Student: The target is a carrier domain of linear gramicidin synthase subunit C from Brevibacillus parabrevis. The site spans helices and adjoining loops, and the binder is an antibody Fv, numbered sequentially along each chain.

Target: EPRNQAEELIASIWSQVLGVEKVGIHDNFFELGGHSLLATRVISRLREVFGVEQSVRSIFEHPTIDAWSEQTAALQ

Starting design: VH: QVQLVQSGAEVKKPGSSVKVSCKASGGTFSNAEISWVRQAPGQGLEYLGWIVTLNGGTKYNEKFKGRVTITADKSTSTAYMELSSLRSEDTAVYYCARDLDIYDDDEFLNYWGQGTMVTVSS VL: DVVMTQSPLSLPVTLGQPASISCRSSQSLYMDLGDDLLYWFQQRPGQSPRRLIYKASNRDSGVPDRFSGSGSGTDFTLKISRVEAEDVGVYYCMQALHQPLTFGQGTKLEIK

Here is the predicted structure of the unmutated complex.
């Protein structure tokens, strides 16, 4: 259910890191099987792709793609 | 110093439920990954699932689908694991385990409770 | 589920001699950025598991330097350079990359 190109790319990154086939923008990273170790990998990939300065904390505080995207856009 | 103190041993009948508590002290509870692992007598370790206390996110081992529920109460710094529809093969010691802080991934499963023996017998 | 296979399952060792435990994963445990999500735990008789090694080769604080971990991908090894009486117990490897998290069968270390 990604709503735009950025959300599609974020969902693709989560899918690759978590090894899950489909990621919706309202799915909780941790309920998809993500834990702190995988969150670090996701943030590294997101930094490479989007150039964002976000820490692992951001995924814990905003564990869905839609919430994470909105918070990150607000900070840019 | 992180400590995890679990509730006492339980004897249960098949078909009933058990709820094991795990009280944390010495670390931040609001930013933790709390996992549950069990060990049947004379057997190895089996992962049940986890909860991230900050956001309430849970993930369960599909082997236990529908029977396991993991919750956390920040006000008491206590995590809970409830296993329903108990069978004799659920007889095991149940452990909680956690990190120190979710932002330090080098602490994954580094702190363990003392274990809670759950015996399921008729 | 990812299968973690330990060898040997029973390991009698003479005090002061080395011990080596193998752990093989049915899938790679390597993350792109250089970490293998493979963990070693020790469970002494009657006690809770204790983490010894994280991310394949990093020894936890308070763990004697006679313990070391090595390997990558699918093949990992825990070594004890000189076994002491306090090392008696069961050793488990565990993978943390794939859901569900899975443990090896355990290796029981005994003094012969």
């Amino acid at each position: 259910e990604p709503r735009n190109q950025a959300e599609e790319l974020i969902a693709s990154i989560w899918s690759q890191v978590l090894g899950v086939e489909k990621v919706g923008i309202h799915d909780n990273f941790f309920e998809l099987g993500g834990h702190s170790l995988l969150a670090t990998r996701v943030i590294s990939r997101l930094r490479e792709v989007f150039g964002v300065e976000q820490s692992v904390r951001s995924i814990f505080e905003h564990p869905t793609i839609d919430a994470w995207s909105e918070q990150t856009a607000a900070l840019q | 110093q992180v400590q995890l103190v679990q509730s006492g041993a339980e004897v249960k009948k098949p078909g009933s439920s058990v709820k094991v508590s795990c009280k944390a002290s010495g670390g931040t509870f609001s930013n933790a990954e709390i996992s549950w692992v069990r060990q049947a007598p004379g057997q190895g370790l089996e992962y049940l699932g986890w909860i991230v206390t900050l956001n309430g996110g849970t993930k369960y081992n599909e082997k236990f689908k529908g029977r396991v529920t993991i919750t956390a109460d920040k006000s008491t710094s206590t995590a809970y694991m409830e296993l329903s529809s108990l069978r004799s093969e659920d007889t095991a010691v149940y452990y909680c385990a956690r990190d120190l802080d979710i932002y330090d991934d080098d602490e994954f499963l580094n702190y363990w409770g003392q274990g809670t023996m759950v015996t399921v017998s008729s | 589920d990812v299968v973690m296979t330990q060898s040997p399952l029973s390991l009698p060792v003479t005090l002061g001699q080395p011990a080596s435990i193998s752990c093989r994963s049915s899938q790679s445990l390597y993350m792109d950025l250089g970490d293998d999500l493979l963990y070693w735990f020790q469970q002494r008789p009657g006690q809770s598991p204790r983490r010894l090694i994280y991310k394949a080769s990093n020894r936890d604080s308070g763990v004697p330097d006679r313990f070391s971990g090595s390997g990558s991908g699918t093949d990992f090894t825990l070594k004890i350079s000189r076994v002491e009486a306090e090392d008696v117990g069961v050793y488990y490897c565990m993978q943390a990359l794939h859901q569900p998290l899975t443990f090896g069968q355990g290796t029981k270390l005994e003094i012969k």

Tutor: Bear in mind that all structures and binding outcomes here are computed, not measured.

Student: The first step is light-chain Q99L, in CDR-L3. How does it fare?

Tutor: It is a poorer predicted binder than the start. Glutamine rests against target G33 and hydrogen-bonds to its backbone. Leucine's side chain cannot make that bond, a plausible cause, though the variant has no reliable pose.

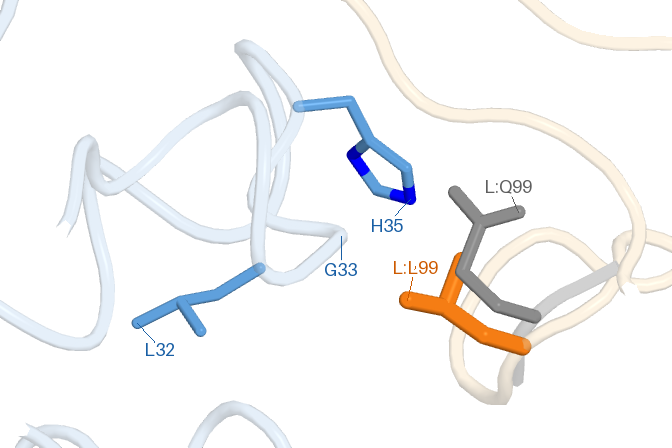
Light-chain Q99L beside target L32, G33 and H35, with the old side chain gray, the new one orange and target residues blue. Here and below, any dashes link polar atoms that lie close in one sampled model; only those that persist from model to model count as bonds in the text.

Student: What about heavy-chain G57E, in CDR-H2?

Tutor: It underperforms in silico. Glycine only grazes target N28 and E31. Glutamate might crowd that spot or repel E31, but its placement is uncertain.

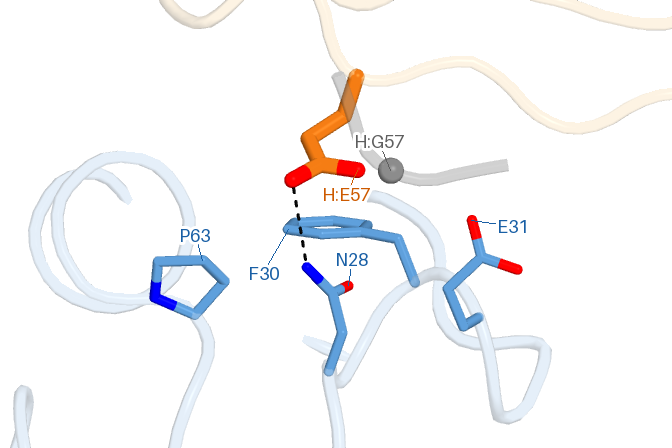
Heavy-chain G57E near target N28, F30, E31 and P63.

Student: And heavy-chain N55F + light-chain M31F, in CDR-H2 and CDR-L1?

Tutor: The pair is inferior by the score. Heavy-chain N55 touches target F30 and P63 and hydrogen-bonds to the F60 backbone, while light-chain M31 lies against target R41. Phenylalanine would forfeit that bond, but no dependable pose emerges, and neither replacement can be blamed alone.

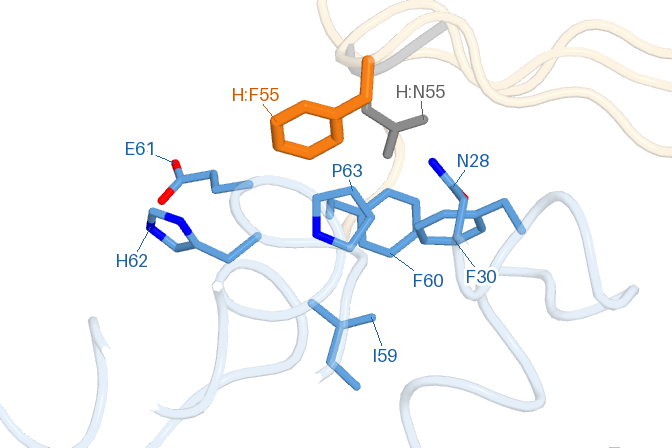
Heavy-chain N55F, overlaid on the earlier pose, near target F30, F60 and P63.

Student: What does heavy-chain V52I + light-chain L33Q do in those same loops?

Tutor: It is about level by the score, so it is not kept. Isoleucine covers target F30 and F60 as valine does. Glutamine reaches target R41 where leucine has no steady contact, while heavy-chain N55 loses touch with target F30.

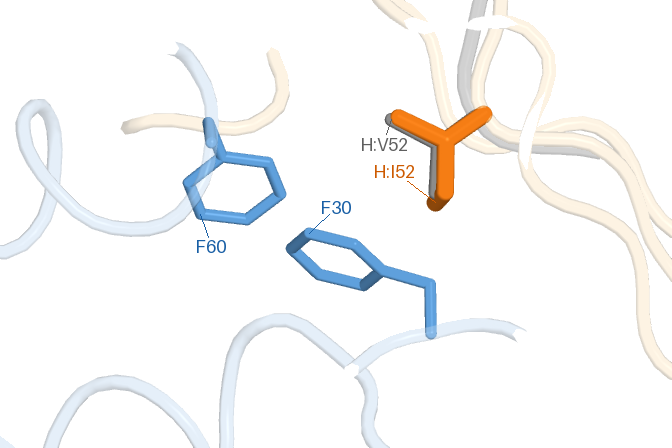
Heavy-chain V52I with target F30 and F60.

Student: How about heavy-chain L54F, in CDR-H2?

Tutor: That makes a poorer predicted binder. Leucine sits against target F60 and E61. A larger, rigid ring may not fit there, though the variant cannot be placed with confidence.

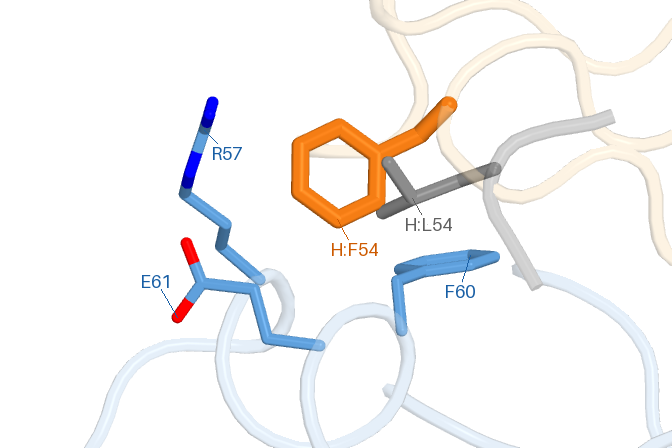
Heavy-chain L54F with target R57, F60 and E61.

Student: And heavy-chain W50T, where that loop begins?

Tutor: It underperforms in silico. Tryptophan lies across target G33, G34 and H35, where the glycines leave backbone accessible to a flat ring. Threonine is probably too small to cover this stretch, and its pose is unresolved.

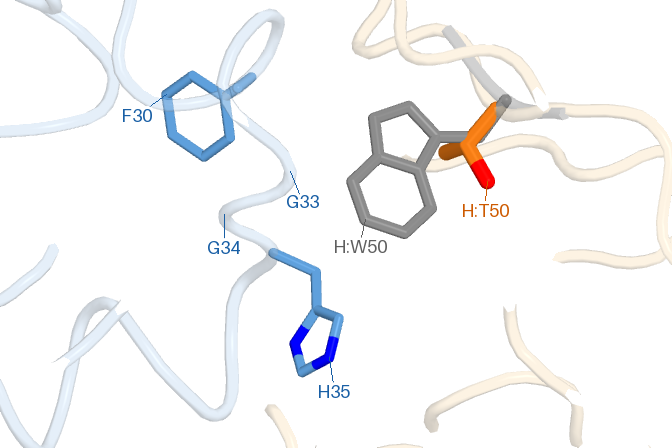
Heavy-chain W50T, overlaid on the earlier pose, near target F30, G33, G34 and H35.

Student: What happens with heavy-chain G57L?

Tutor: It is inferior by the score, with no trustworthy pose. Both a charged and a nonpolar replacement now do worse than glycine beside target N28 and E31, suggesting limited room or a backbone shape that needs glycine.

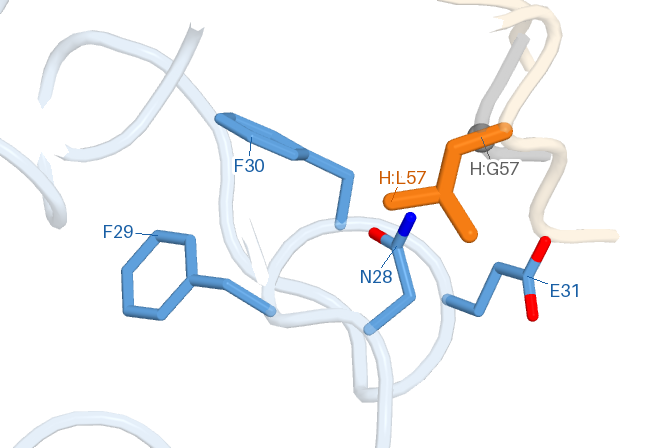
Heavy-chain G57L, overlaid on the earlier pose, near target N28, F29, F30 and E31.

Student: And heavy-chain E33Y + D105L, in CDR-H1 and CDR-H3?

Tutor: Together they give a poorer predicted binder. Glutamate hydrogen-bonds to the side chain and backbone of target S36 and touches H35. Aspartate meets target S36 and L37 and bonds to T40. Disrupting this polar network may be costly, but the pose is uncertain and the two effects are entangled.

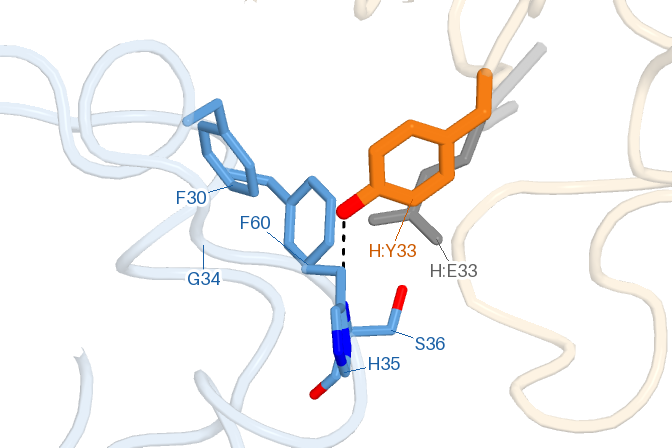
Heavy-chain E33Y near target H35, S36 and F60.

Student: What about heavy-chain D105P alone?

Tutor: It outperforms the start in silico and becomes the working design. Proline keeps the contacts with target S36 and L37 without the T40 bond. Heavy-chain E33 gains target F60, and light-chain K55 gains target L37. Meanwhile heavy-chain F108 and light-chain Y39 leave that leucine, and light-chain D32 loses its salt bridge to target R41. Proline may compensate by stiffening the loop in a useful shape.

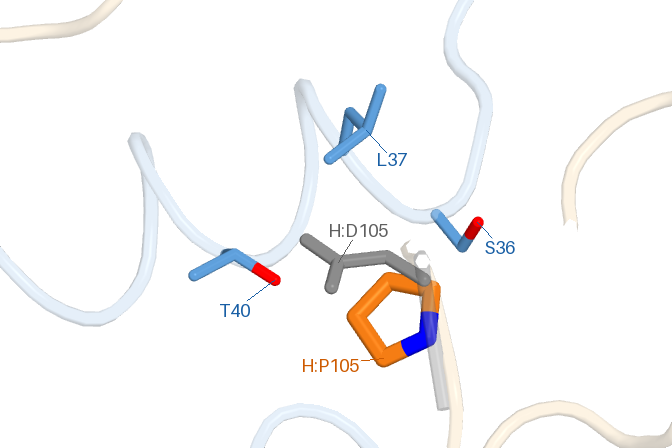
Heavy-chain D105P with target S36, L37 and T40.

Student: How does heavy-chain Y103Q, also in CDR-H3, compare?

Tutor: It roughly ties the working design in silico and is set aside. Tyrosine leans on target R57 and hydrogen-bonds to it, whereas glutamine hardly reaches it. Those tyrosine contacts therefore seem dispensable.

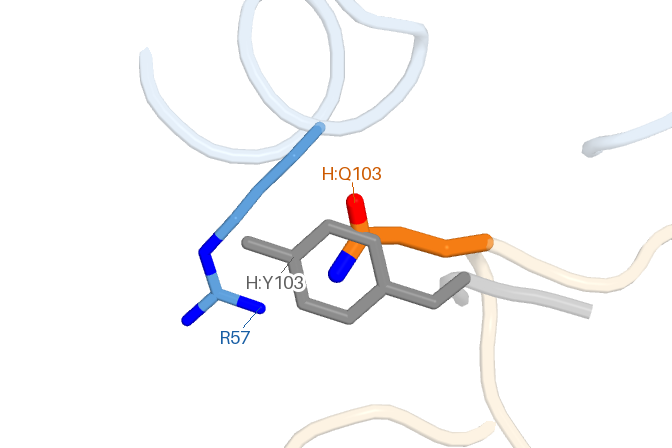
Heavy-chain Y103Q with target R57.

Student: And heavy-chain I102Y + Y103M?

Tutor: This is a far better predicted binder, and both replacements carry forward. The new tyrosine contacts target R57 and F60, as isoleucine does. Methionine stays against R57 without the hydrogen bond, and heavy-chain E33 loses contact with target H35. An aromatic ring may suit the flat faces of arginine and phenylalanine, but the gain belongs to the pair.

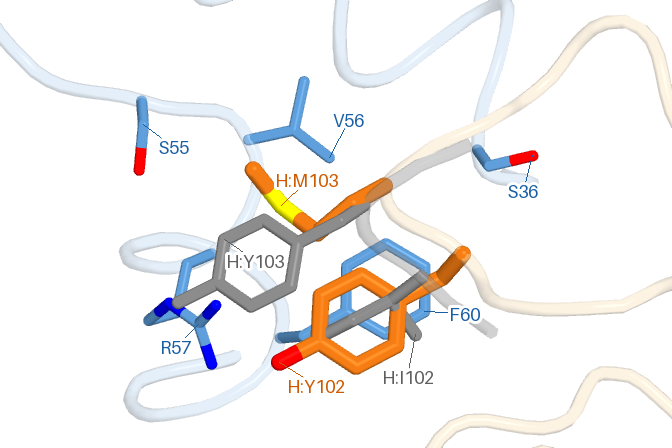
Heavy-chain I102Y + Y103M near target V56, R57 and F60.

Student: What does heavy-chain T53V do in CDR-H2?

Tutor: It is superior by the score and joins the working design. Neither residue touches the target steadily, so contacts do not explain why trading a hydroxyl for a methyl helps.

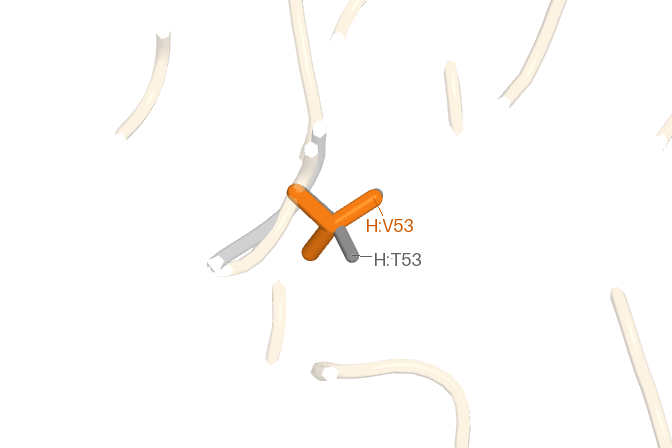
Heavy-chain T53V, with no target residue close enough to draw.

Student: And heavy-chain T58S, further along?

Tutor: It is a comparable predicted binder, so threonine stays. Both residues merely brush target F30 and E31, and the extra methyl seems to matter little.

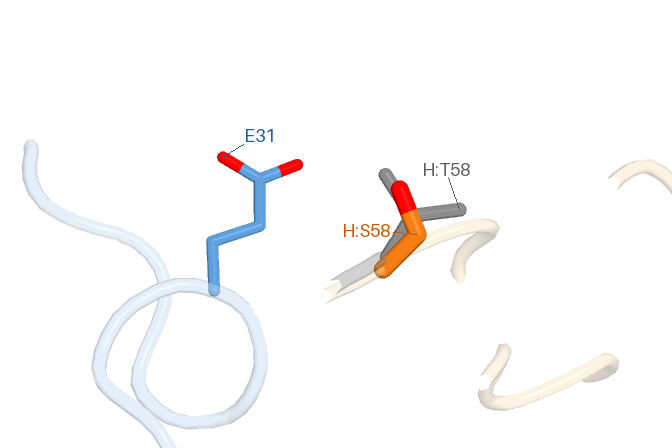
Heavy-chain T58S with target E31.

Student: The next step is light-chain A96L, in CDR-L3. What happens?

Tutor: It outperforms the working design in silico and is kept. The hydrogen bond from this position's backbone to target H35 persists. Heavy-chain P105 now touches target T40, and light-chain Q99 regains its bond to the target G33 backbone. The larger side chain may help by subtly reseating the interface.

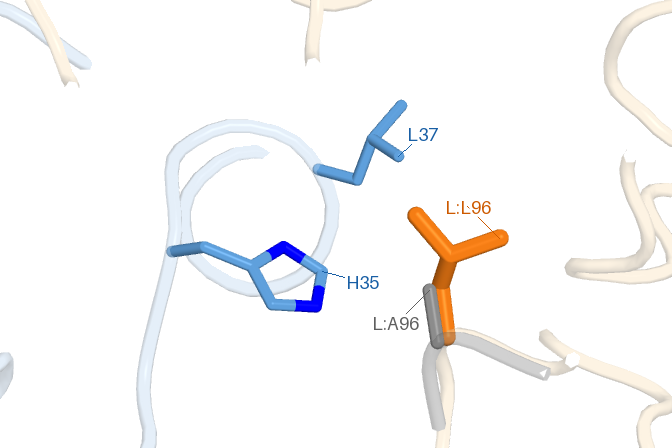
Light-chain A96L with target H35 and L37.

Student: What about light-chain M31L?

Tutor: It performs about equally in silico and is not adopted. Either nonpolar side chain rests against target L38 and R41. Heavy-chain P105 loses its contact with target T40, at no evident cost.

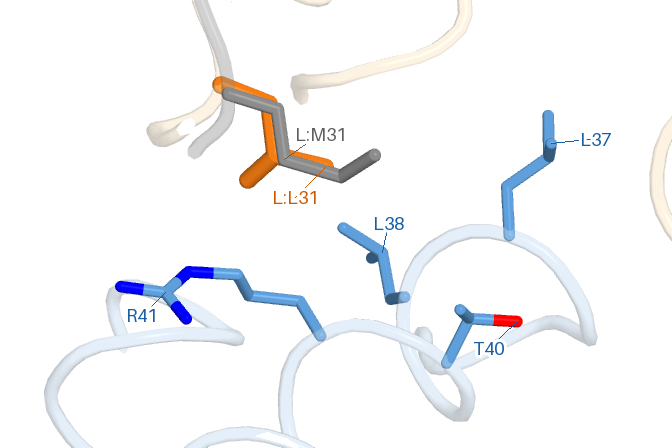
Light-chain M31L near target L37, L38, T40 and R41.

Student: And heavy-chain Y102G?

Tutor: It is a poorer predicted binder. Tyrosine presses against target R57 and F60, while glycine only skims S36 and F60. Light-chain Y39 regains target L37, and heavy-chain P105 leaves target T40. The missing ring or a looser loop could explain the decline.

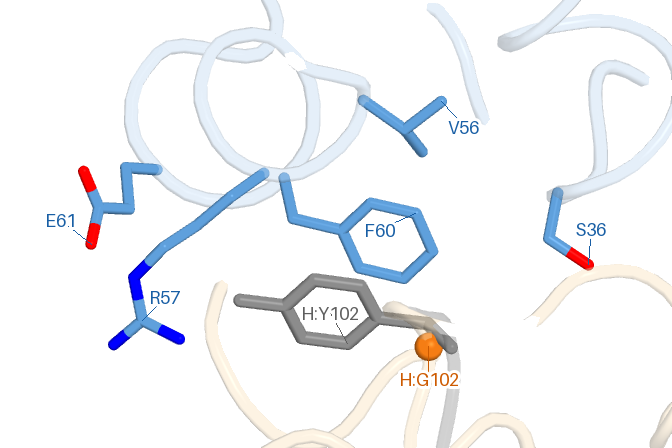
Heavy-chain Y102G near target S36, R57 and F60.

Student: How does heavy-chain F108Y, in CDR-H3, fare?

Tutor: It is about even by the score, so phenylalanine remains. Tyrosine keeps the contact with target H35 and adds L37, with no apparent benefit.

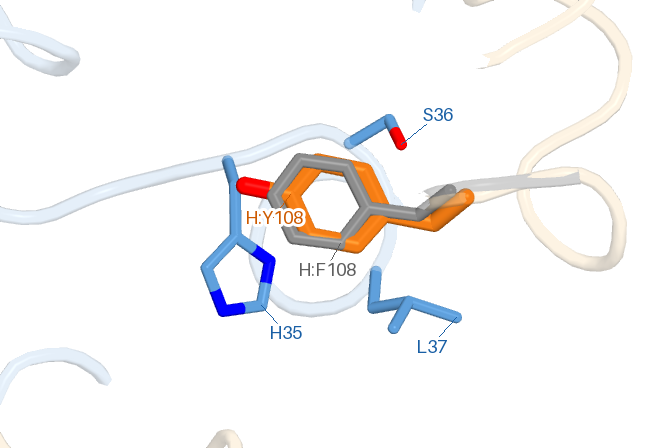
Heavy-chain F108Y with target H35, S36 and L37.

Student: And heavy-chain N55H + F108T?

Tutor: That pair is far inferior by the score. Histidine still touches target F30 and P63 but lacks the bond to the F60 backbone. Threonine trades contact with target H35 for a hydrogen bond to S36. Heavy-chain E33 regains target H35, while heavy-chain W50 loses a bond to the target F30 backbone. The lost bonds and lost ring may both matter, and this step cannot separate them.

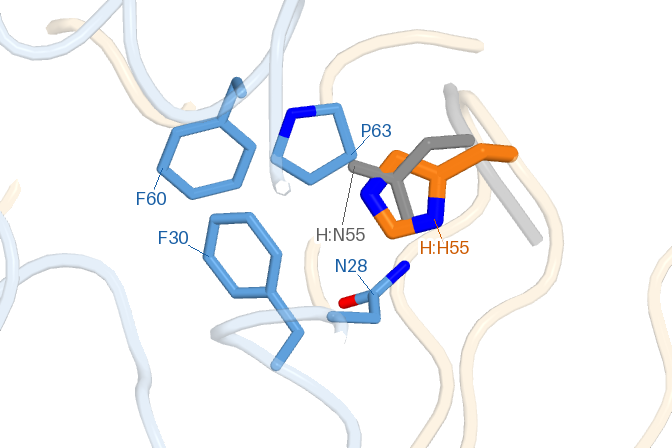
Heavy-chain N55H near target N28, F30, F60 and P63.

Student: Which design is best overall?

Tutor: The one carrying heavy-chain T53V + I102Y + Y103M + D105P and light-chain A96L. It is a far better predicted binder than the start, with a confidently modelled interface.

Its sequence: VH: QVQLVQSGAEVKKPGSSVKVSCKASGGTFSNAEISWVRQAPGQGLEYLGWIVVLNGGTKYNEKFKGRVTITADKSTSTAYMELSSLRSEDTAVYYCARDLDYMDPDEFLNYWGQGTMVTVSS VL: DVVMTQSPLSLPVTLGQPASISCRSSQSLYMDLGDDLLYWFQQRPGQSPRRLIYKASNRDSGVPDRFSGSGSGTDFTLKISRVEAEDVGVYYCMQLLHQPLTFGQGTKLEIK

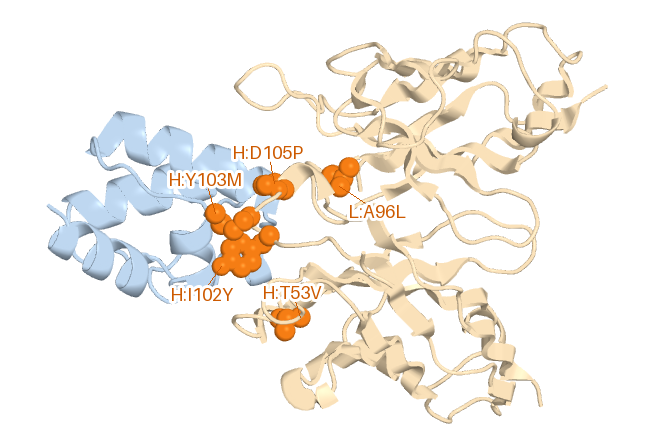
The whole final complex, with the target pale blue, the binder pale orange and side chains that differ from the start as orange spheres.

Student: So what does this target want from a binder?

Tutor: The predictions favor aromatic and nonpolar cover, held by a few hydrogen bonds. In CDR-H3, that means heavy-chain Y102 with M103 at the target's R57 and F60 patch, heavy-chain P105 against target S36, L37 and T40, and a ring at heavy-chain 108 beside target H35. In CDR-H2, they favor heavy-chain W50 over the target's glycines and aliphatic side chains at heavy-chain 52 to 54. The light chain does well with leucine at 96 and methionine or leucine at 31.

The favored polar contacts join heavy-chain E33 to target S36, heavy-chain N55 to the target F60 backbone, and light-chain Q99 to the target G33 backbone, though the first two are replaced only in paired steps. Light-chain D32 forms a salt bridge with target R41 in the final model, but its value is untested.

The predictions argue against glutamate or leucine at heavy-chain 57, phenylalanine at heavy-chain 54, leucine at light-chain 99, and cutting heavy-chain W50 or Y102 down to a small residue.